# Side-chain swaps in a minibinder against a TfoX N-terminal domain-containing protein

The target was a TfoX N-terminal domain-containing protein from Chloroflexota.

Target sequence: MAYNQTLAERVHTILKDEGVVEKKMFGGVDYLLNGNMACGVHGENLIVRVGEERYEEILTHPLAKPFDLTGKPMTGWVEILPTGTSRDVDLAGWVRTGIAYARSLPSKK

Starting binder: HPETARERAERRERVRYAVGFALLDESPDPDLARFLRQQGLEQHLAFLRRVRRLPRAERFRRINEAVAIVDRSL

Structure prediction before any mutation:
């Protein structure tokens, strides 16, 4: 398990009534709404799907950085550093951002 | 400079998560192909493409198995 389980438990609590599916994978945990990933926890960071429209604006936030698994940043996805999620209100804000974007997408059913 | 034990573990976790993420249909196939080639794992591409094309419920059921198959090559 290569992710902060306490952070994941906090995210779970925020999302428990949102109709989200939790999918554990080797190296992380992801939260899907209607088949669309909204956010996840990988290592010590929160992963948030923000979409292309808000991507550049959100990257101006000092605690948000490009999400990069394969050596190439994924447009529309950010990582939030641990200090950006230390307070419950800040974590909830990011998680809700990811949920709002995922809810705007067509269901993957 | 030889890869430390920490660096090897981080690379294995990155590979696992990248494969799993791609099977959730969140990573474009060209990025996965490039990444697997960089890791010396491109022999798994045909298999992973077949898994990715499965119906969503079956694909989700097989993610951890598919990741484990790739991981055994590391």
């Amino acid at each position: 398990m290569a992710y902060n389980q306490t952070l994941a438990e906090r995210v779970h609590t925020i999302l428990k009534d949102e109709g989200v599916v939790e999918k554990k994978m080797f190296g992380g945990v992801d939260y899907l709404l209607n088949g669309n990933m909204a956010c996840g926890v990988h290592g010590e960071n929160l992963i948030v799907r923000v979409g292309e429209e808000r991507y550049e604006e959100i990257l101006t936030h000092p605690l948000a950085k490009p999400f990069d698994l394969t050596g190439k940043p994924m447009t529309g996805w950010v990582e939030i550093l641990p200090t950006g999620t230390s307070r419950d209100v800040d974590l909830a804000g990011w998680v809700r951002t990811g949920i709002a974007y995922a809810r705007s997408l067509p269901s993957k059913k | 400079h030889p890869e430390t034990a920490r660096e090897r573990a981080e690379r294995r976790e990155r590979v696992r998560y990248a494969v799993g993420f791609a099977l959730l249909d969140e990573s474009p196939d060209p990025d996965l192909a490039r990444f697997l080639r960089q890791q010396g794992l491109e022999q798994h591409l045909a298999f992973l493409r077949r898994v990715r094309r499965l119906p969503r419920a079956e694909r989700f059921r097989r993610i951890n198995e598919a990741v484990a198959i790739v991981d055994r090559s590391l």

All structures and outcomes here are computed predictions, plausible but untested by experiment.

## Trial 1: L24F+F35N

Binder L24, on helix 1, rested against target M25, and binder F35, on helix 2, against target T70. The L24F+F35N variant was predicted to bind less tightly than the starting design. It could not be placed reliably on the target, leaving the cause unclear.

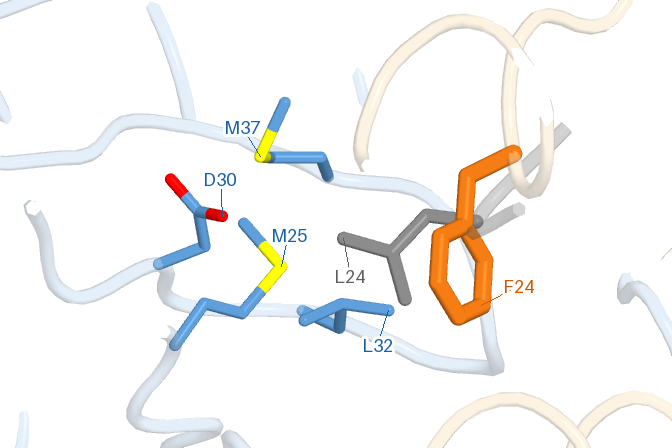
L24F overlaid on the earlier design's pose, with the old side chain gray, the new one orange, and target M25, D30, L32 and M37 blue. Here and below, any dashes link polar atoms that lie close in one sampled model; a bond that most other predictions lack is treated as absent in the text.

## Trial 2: G20V+N64W

Binder G20 had no steady partner, while N64, on helix 4, grazed target K24, M25 and F26. The binder with G20V+N64W was expected to underperform the running best. Both new side chains reached target M25, and the tryptophan also met K24, so the added packing did not explain the loss.

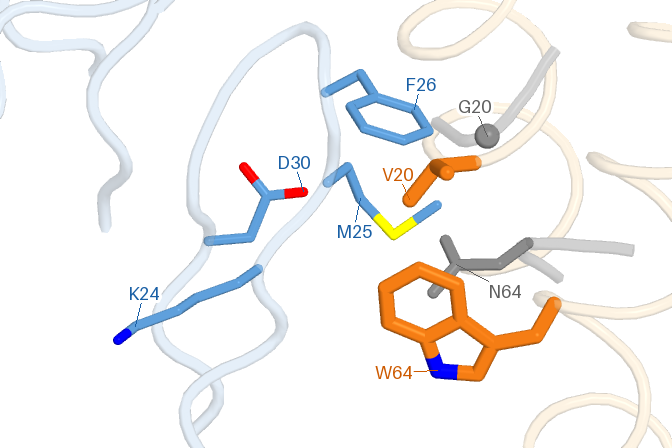
G20V+N64W with target K24, M25, F26 and D30.

## Trial 3: I63Y

Binder I63, on helix 4, lay against target M25. For I63Y, predicted binding was essentially unchanged. The tyrosine kept that contact, reached target F26 and hydrogen-bonded to its backbone, perhaps only repaying the cost of taking a hydroxyl out of water. Isoleucine stayed.

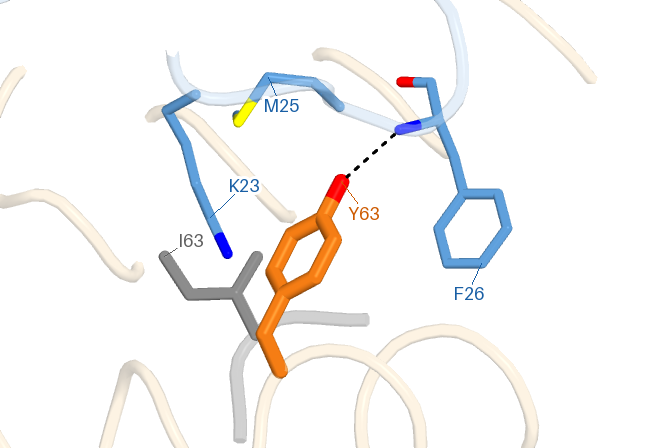
I63Y with target K23, M25 and F26.

## Trial 4: F21N

Binder F21, on helix 1, sat among target M37, F67, L69, M74 and W77. With F21N in place, modelled binding was far worse. No dependable pose emerged, probably because a small polar amide could not replace a ring in that hydrophobic pocket.

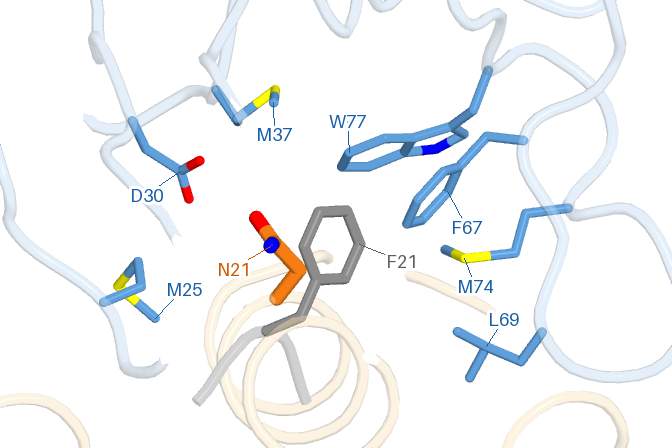
F21N with target M37, F67, L69, M74 and W77.

## Trial 5: D31E+N64E

Binder D31, on helix 2, formed a salt bridge with target K72, and binder N64 skimmed target K24 through F26. D31E+N64E was predicted to leave the design less able to bind. Binder E31 kept the bridge and added a hydrogen bond to target T70, while binder E64 made little contact. These contacts offered no clear explanation.

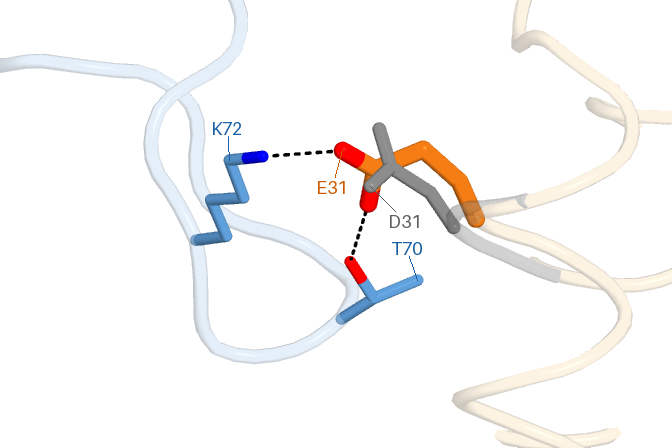
D31E with target T70 and K72.

## Trial 6: F35V

Binder F35 leaned on target T70. F35V was likely a wash and was not kept. Valine scarcely reached that threonine, and target K72 switched its salt bridge from binder D31 to D29. The ring at this position seemed dispensable.

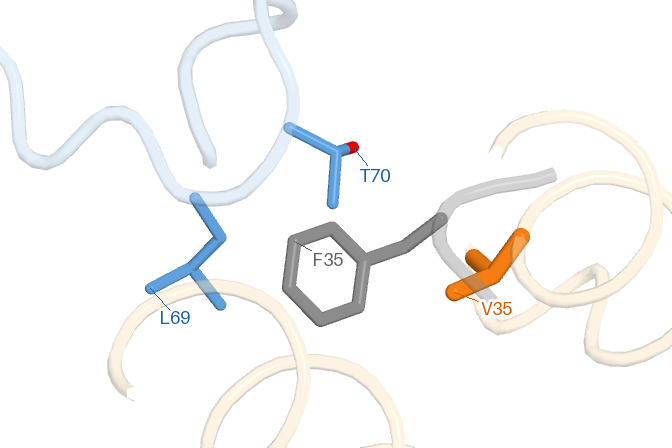
F35V with target L69 and T70.

## Trial 7: L24F+F60Q

Binder L24 touched target M25, and binder F60, on helix 4, touched target L32. The L24F+F60Q variant was predicted to bind far less tightly than the running best. It had no reliable pose. Crowding at position 24 or lost hydrophobic contact at 60 could have contributed.

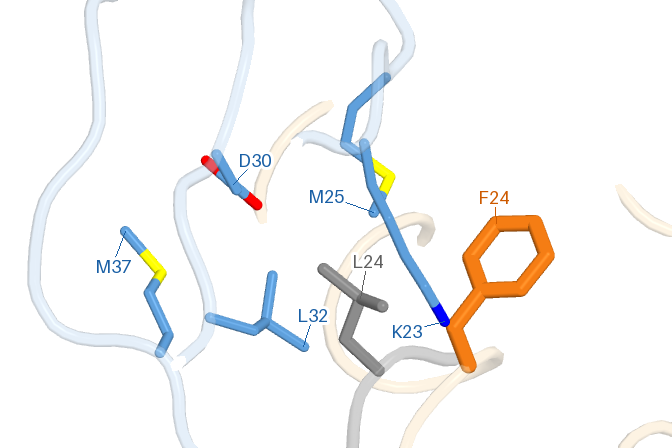
L24F with target K23, M25, D30, L32 and M37.

## Trial 8: L24R+R56E

Binder L24 met target M25, while binder R56, on helix 4, lay along target K108 and hydrogen-bonded to its backbone. The binder with L24R+R56E fell short of the running best in the prediction. Its R24 gained a salt bridge to target D30, but its E56 only brushed target G35, K108 and K109. That lost grip may have outweighed the bridge, though neither swap was tested alone.

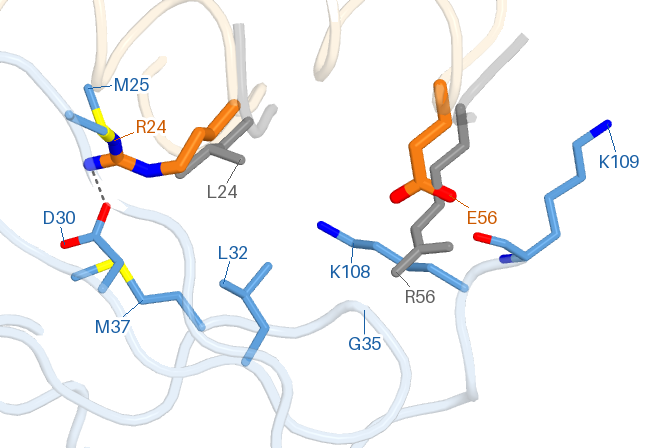
L24R+R56E with target M25, D30, G35, K108 and K109.

## Trial 9: A68D

Binder A68, on helix 4, had no consistent target contact. For A68D, predicted binding deteriorated sharply. There was no trustworthy pose to explain it, though aspartate, charged and a poor helix former, may have disturbed the binder's own fold.

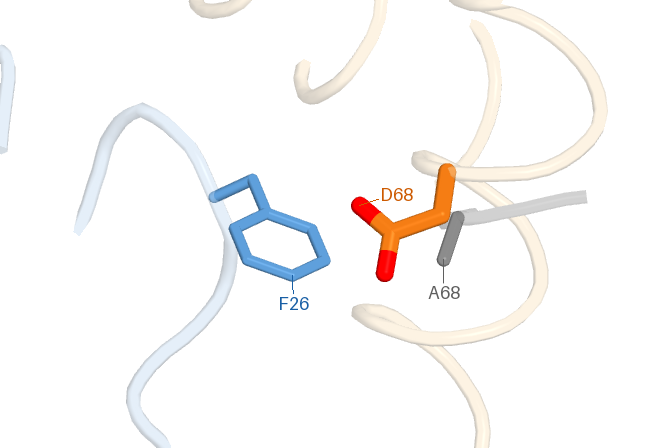
A68D overlaid on the earlier design's pose, with target F26.

## Trial 10: R56F

Binder R56 held target K108 through packing and a hydrogen bond. With R56F in place, the design was predicted to bind far better and became the running best.

The ring packed against target G35, K108 and K109, and the residue made a backbone-to-backbone hydrogen bond with K109. Binder L24 and D25 also engaged target K108, and binder E26 bonded to the backbone of target M37. Lysines have long hydrocarbon stems, which probably suited a neutral ring better than another positive charge.

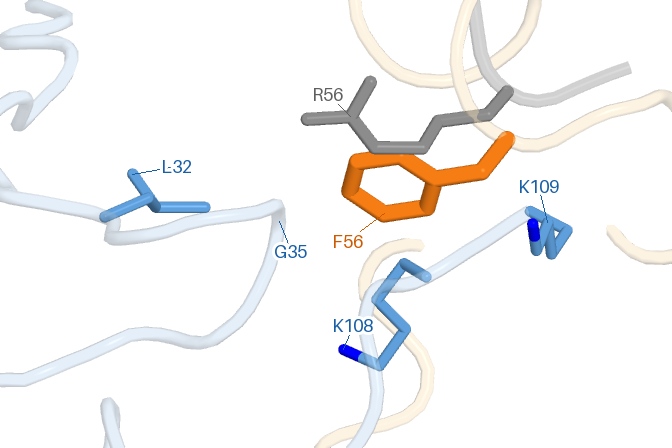
R56F with target L32, G35, K108 and K109.

## Trial 11: F56D+F60M

Binder F56 covered target G35, K108 and K109, and binder F60 now lay against target V21, K23, M25 and L32. F56D+F60M was likely a major setback. The aspartate retained only target K108, and the methionine hardly reached target L32. Losing both rings probably removed too much packing, although their shares could not be separated.

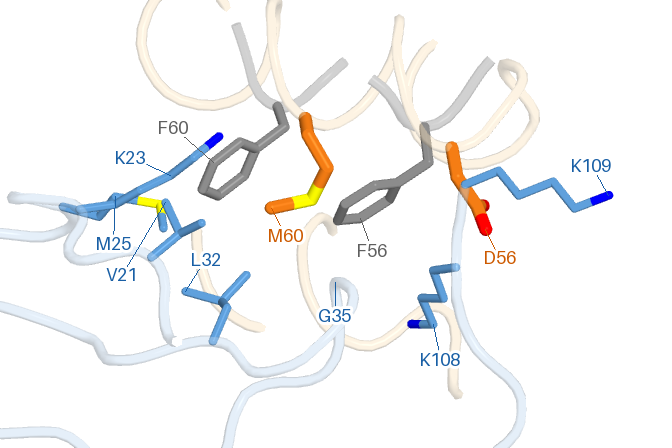
F56D+F60M with target V21, K23, L32, G35, K108 and K109.

## Trial 12: Y17F+P30A

Binder Y17, on helix 1, contacted target F26, H42 and L69, while binder P30, on helix 2, had no steady partner. The Y17F+P30A variant was predicted to bind about as tightly as the running best and was set aside. Phenylalanine kept those contacts and added target F67, and the alanine stayed unengaged. The hydroxyl appeared unnecessary in this background.

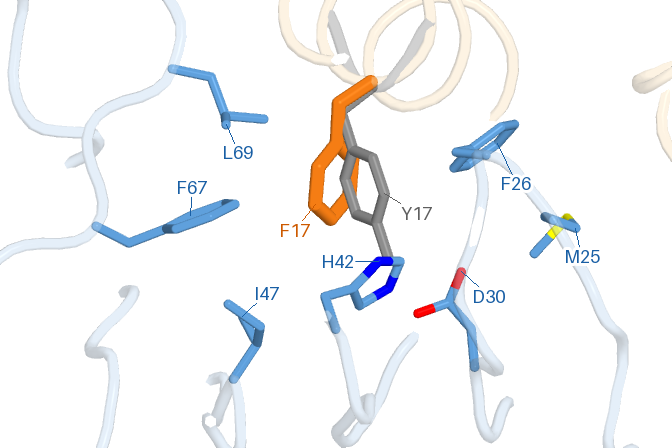
Y17F with target F26, H42, F67 and L69.

## Trial 13: E13T+F21V

On helix 1, binder E13 grazed target F26, and binder F21 filled the hydrophobic pocket. The binder with E13T+F21V was expected to underperform the running best. Threonine reached target A2, while valine kept target M37 and W77 but lost F67, L69 and M74. An underfilled pocket was a plausible cause, though the pairing left that uncertain.

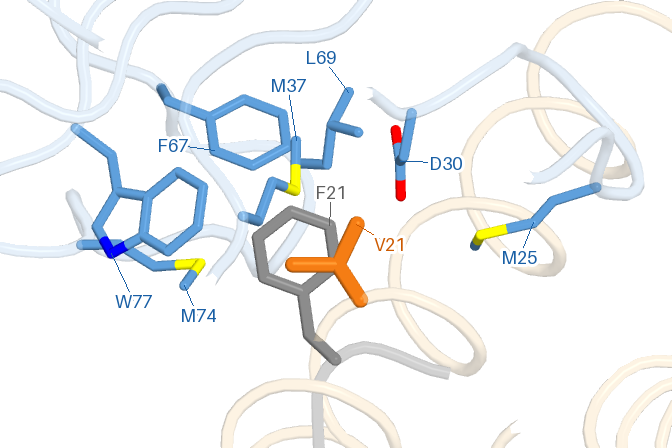
F21V with target M37, F67, L69, M74 and W77.

## Trial 14: Y17L+F56Y

Binder Y17 touched target F26, H42 and L69, and binder F56 touched target G35, K108 and K109. For Y17L+F56Y, modelled binding held about level, and the running best stood. Both replacements kept those partners, suggesting that leucine could supply the packing at 17 and that either ring suited 56.

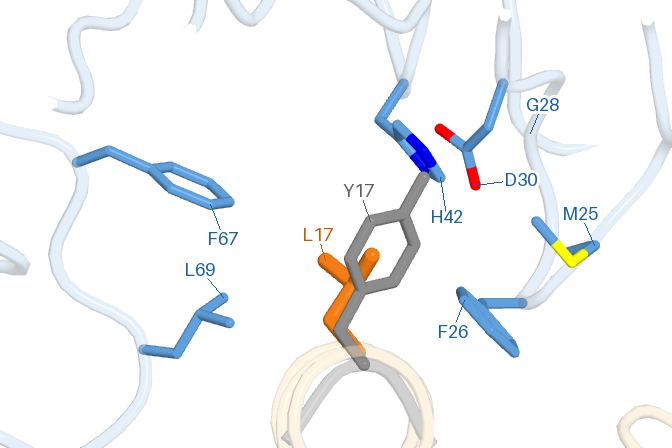
Y17L with target F26, H42, F67 and L69.

## Trial 15: E13A+R16A

On helix 1, binder E13 only brushed target F26, while binder R16 rested on it. With E13A+R16A in place, the design was predicted to bind better, and both swaps were carried forward.

Binder A13 met target A2, and binder A16 and R12 contacted target F26. Binder Y17 gained target G27 and G28, although binder L24 lost target M25 and binder V67 lost target F26. Together, the small, helix-friendly alanines may have let this helix settle against the target's glycine-rich loop.

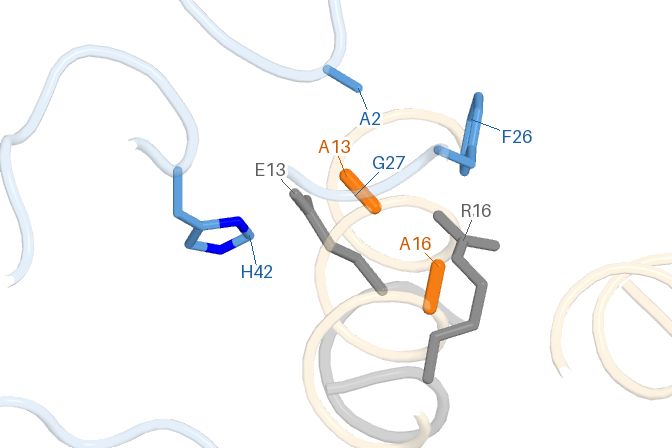
E13A+R16A with target A2, F26, G27 and H42.

## Trial 16: A13N+F21Y

Binder A13 touched target A2, and binder F21 still occupied its pocket. A13N+F21Y was predicted to leave the design far less able to bind. Asparagine shifted to target M1. Tyrosine kept the pocket contacts and hydrogen-bonded to target D30 and H42, while binder Y17 lost its own bond to that aspartate. A buried hydroxyl competing for this partner may have been costly, but the asparagine could also have contributed.

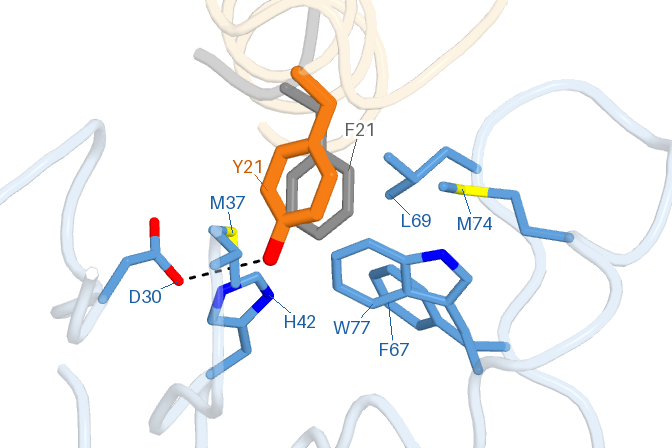
F21Y with target D30, M37, H42, F67 and W77.

## Trial 17: D25G+S27L

In the binder loop after helix 1, D25 lightly touched target K108, and binder S27 skimmed target M74. D25G+S27L was likely an improvement and became the running best. Leucine packed against target T70 and M74, glycine remained marginal, and binder L24 gained contact with target D30. Leucine plausibly extended the hydrophobic cover at the pocket's rim, while glycine may have eased the turn.

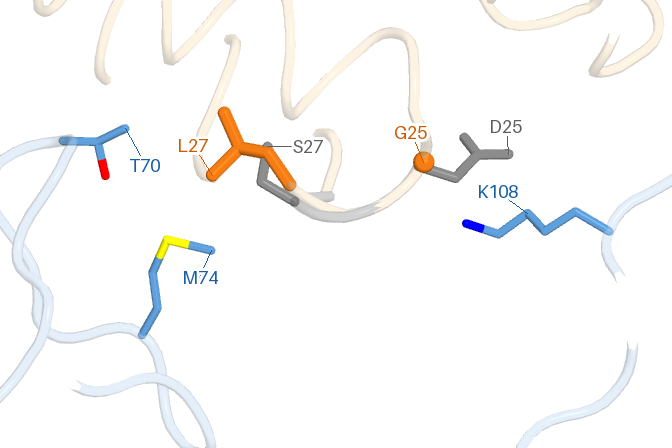
D25G+S27L with target T70, M74 and K108.

## Trial 18: Y17M+F60L

Binder Y17 now contacted target M25, G27, G28, H42, F67 and L69 and hydrogen-bonded to D30. Binder F60 lay on target V21, K23 and L32. The Y17M+F60L variant was predicted to bind less tightly than the running best. Methionine kept only target H42, F67 and L69, and leucine lost target V21. Both seemed to cover less of the target than the rings had, and either could have mattered.

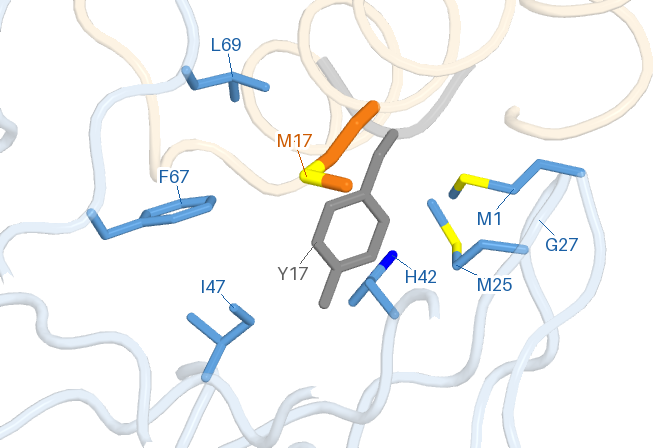
Y17M with target M25, G27, H42, F67 and L69.

## The resulting design and what this target wants

The best design carried E13A+R16A+D25G+S27L+R56F. It was predicted to bind far better than the start, with a confidently modelled interface.

Final binder: HPETARERAERRARVAYAVGFALLGELPDPDLARFLRQQGLEQHLAFLRRVRRLPFAERFRRINEAVAIVDRSL

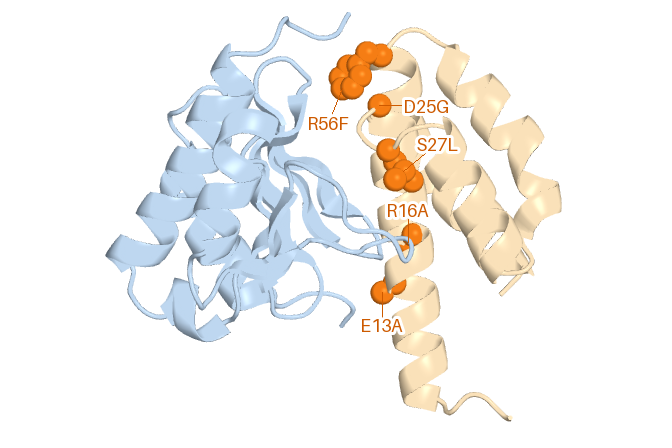
The whole final complex, with the target pale blue, the binder pale orange and side chains that differ from the start as orange spheres.

The predictions favored phenylalanine at binder position 21, in the pocket formed by target M37, F67, L69, M74 and W77. They also favored an aromatic ring at 56 against target G35, K108 and K109, the only gain traced to a single swap. Paired swaps supported phenylalanine at 60, alanines at 13 and 16, and glycine at 25 with leucine at 27. Position 17 tolerated phenylalanine or leucine earlier, but in the final design its tyrosine also bonded to target D30. Binder E26, never varied, formed salt bridges with target R49 and K108.

The predictions disfavored asparagine at 21 and aspartate at 68. With less certain attribution, they also argued against valine or tyrosine at 21, acids at 56, replacing the ring at 60, and larger residues at 24 or 64. Extra hydrogen bonds or salt bridges were no guarantee of better predicted binding.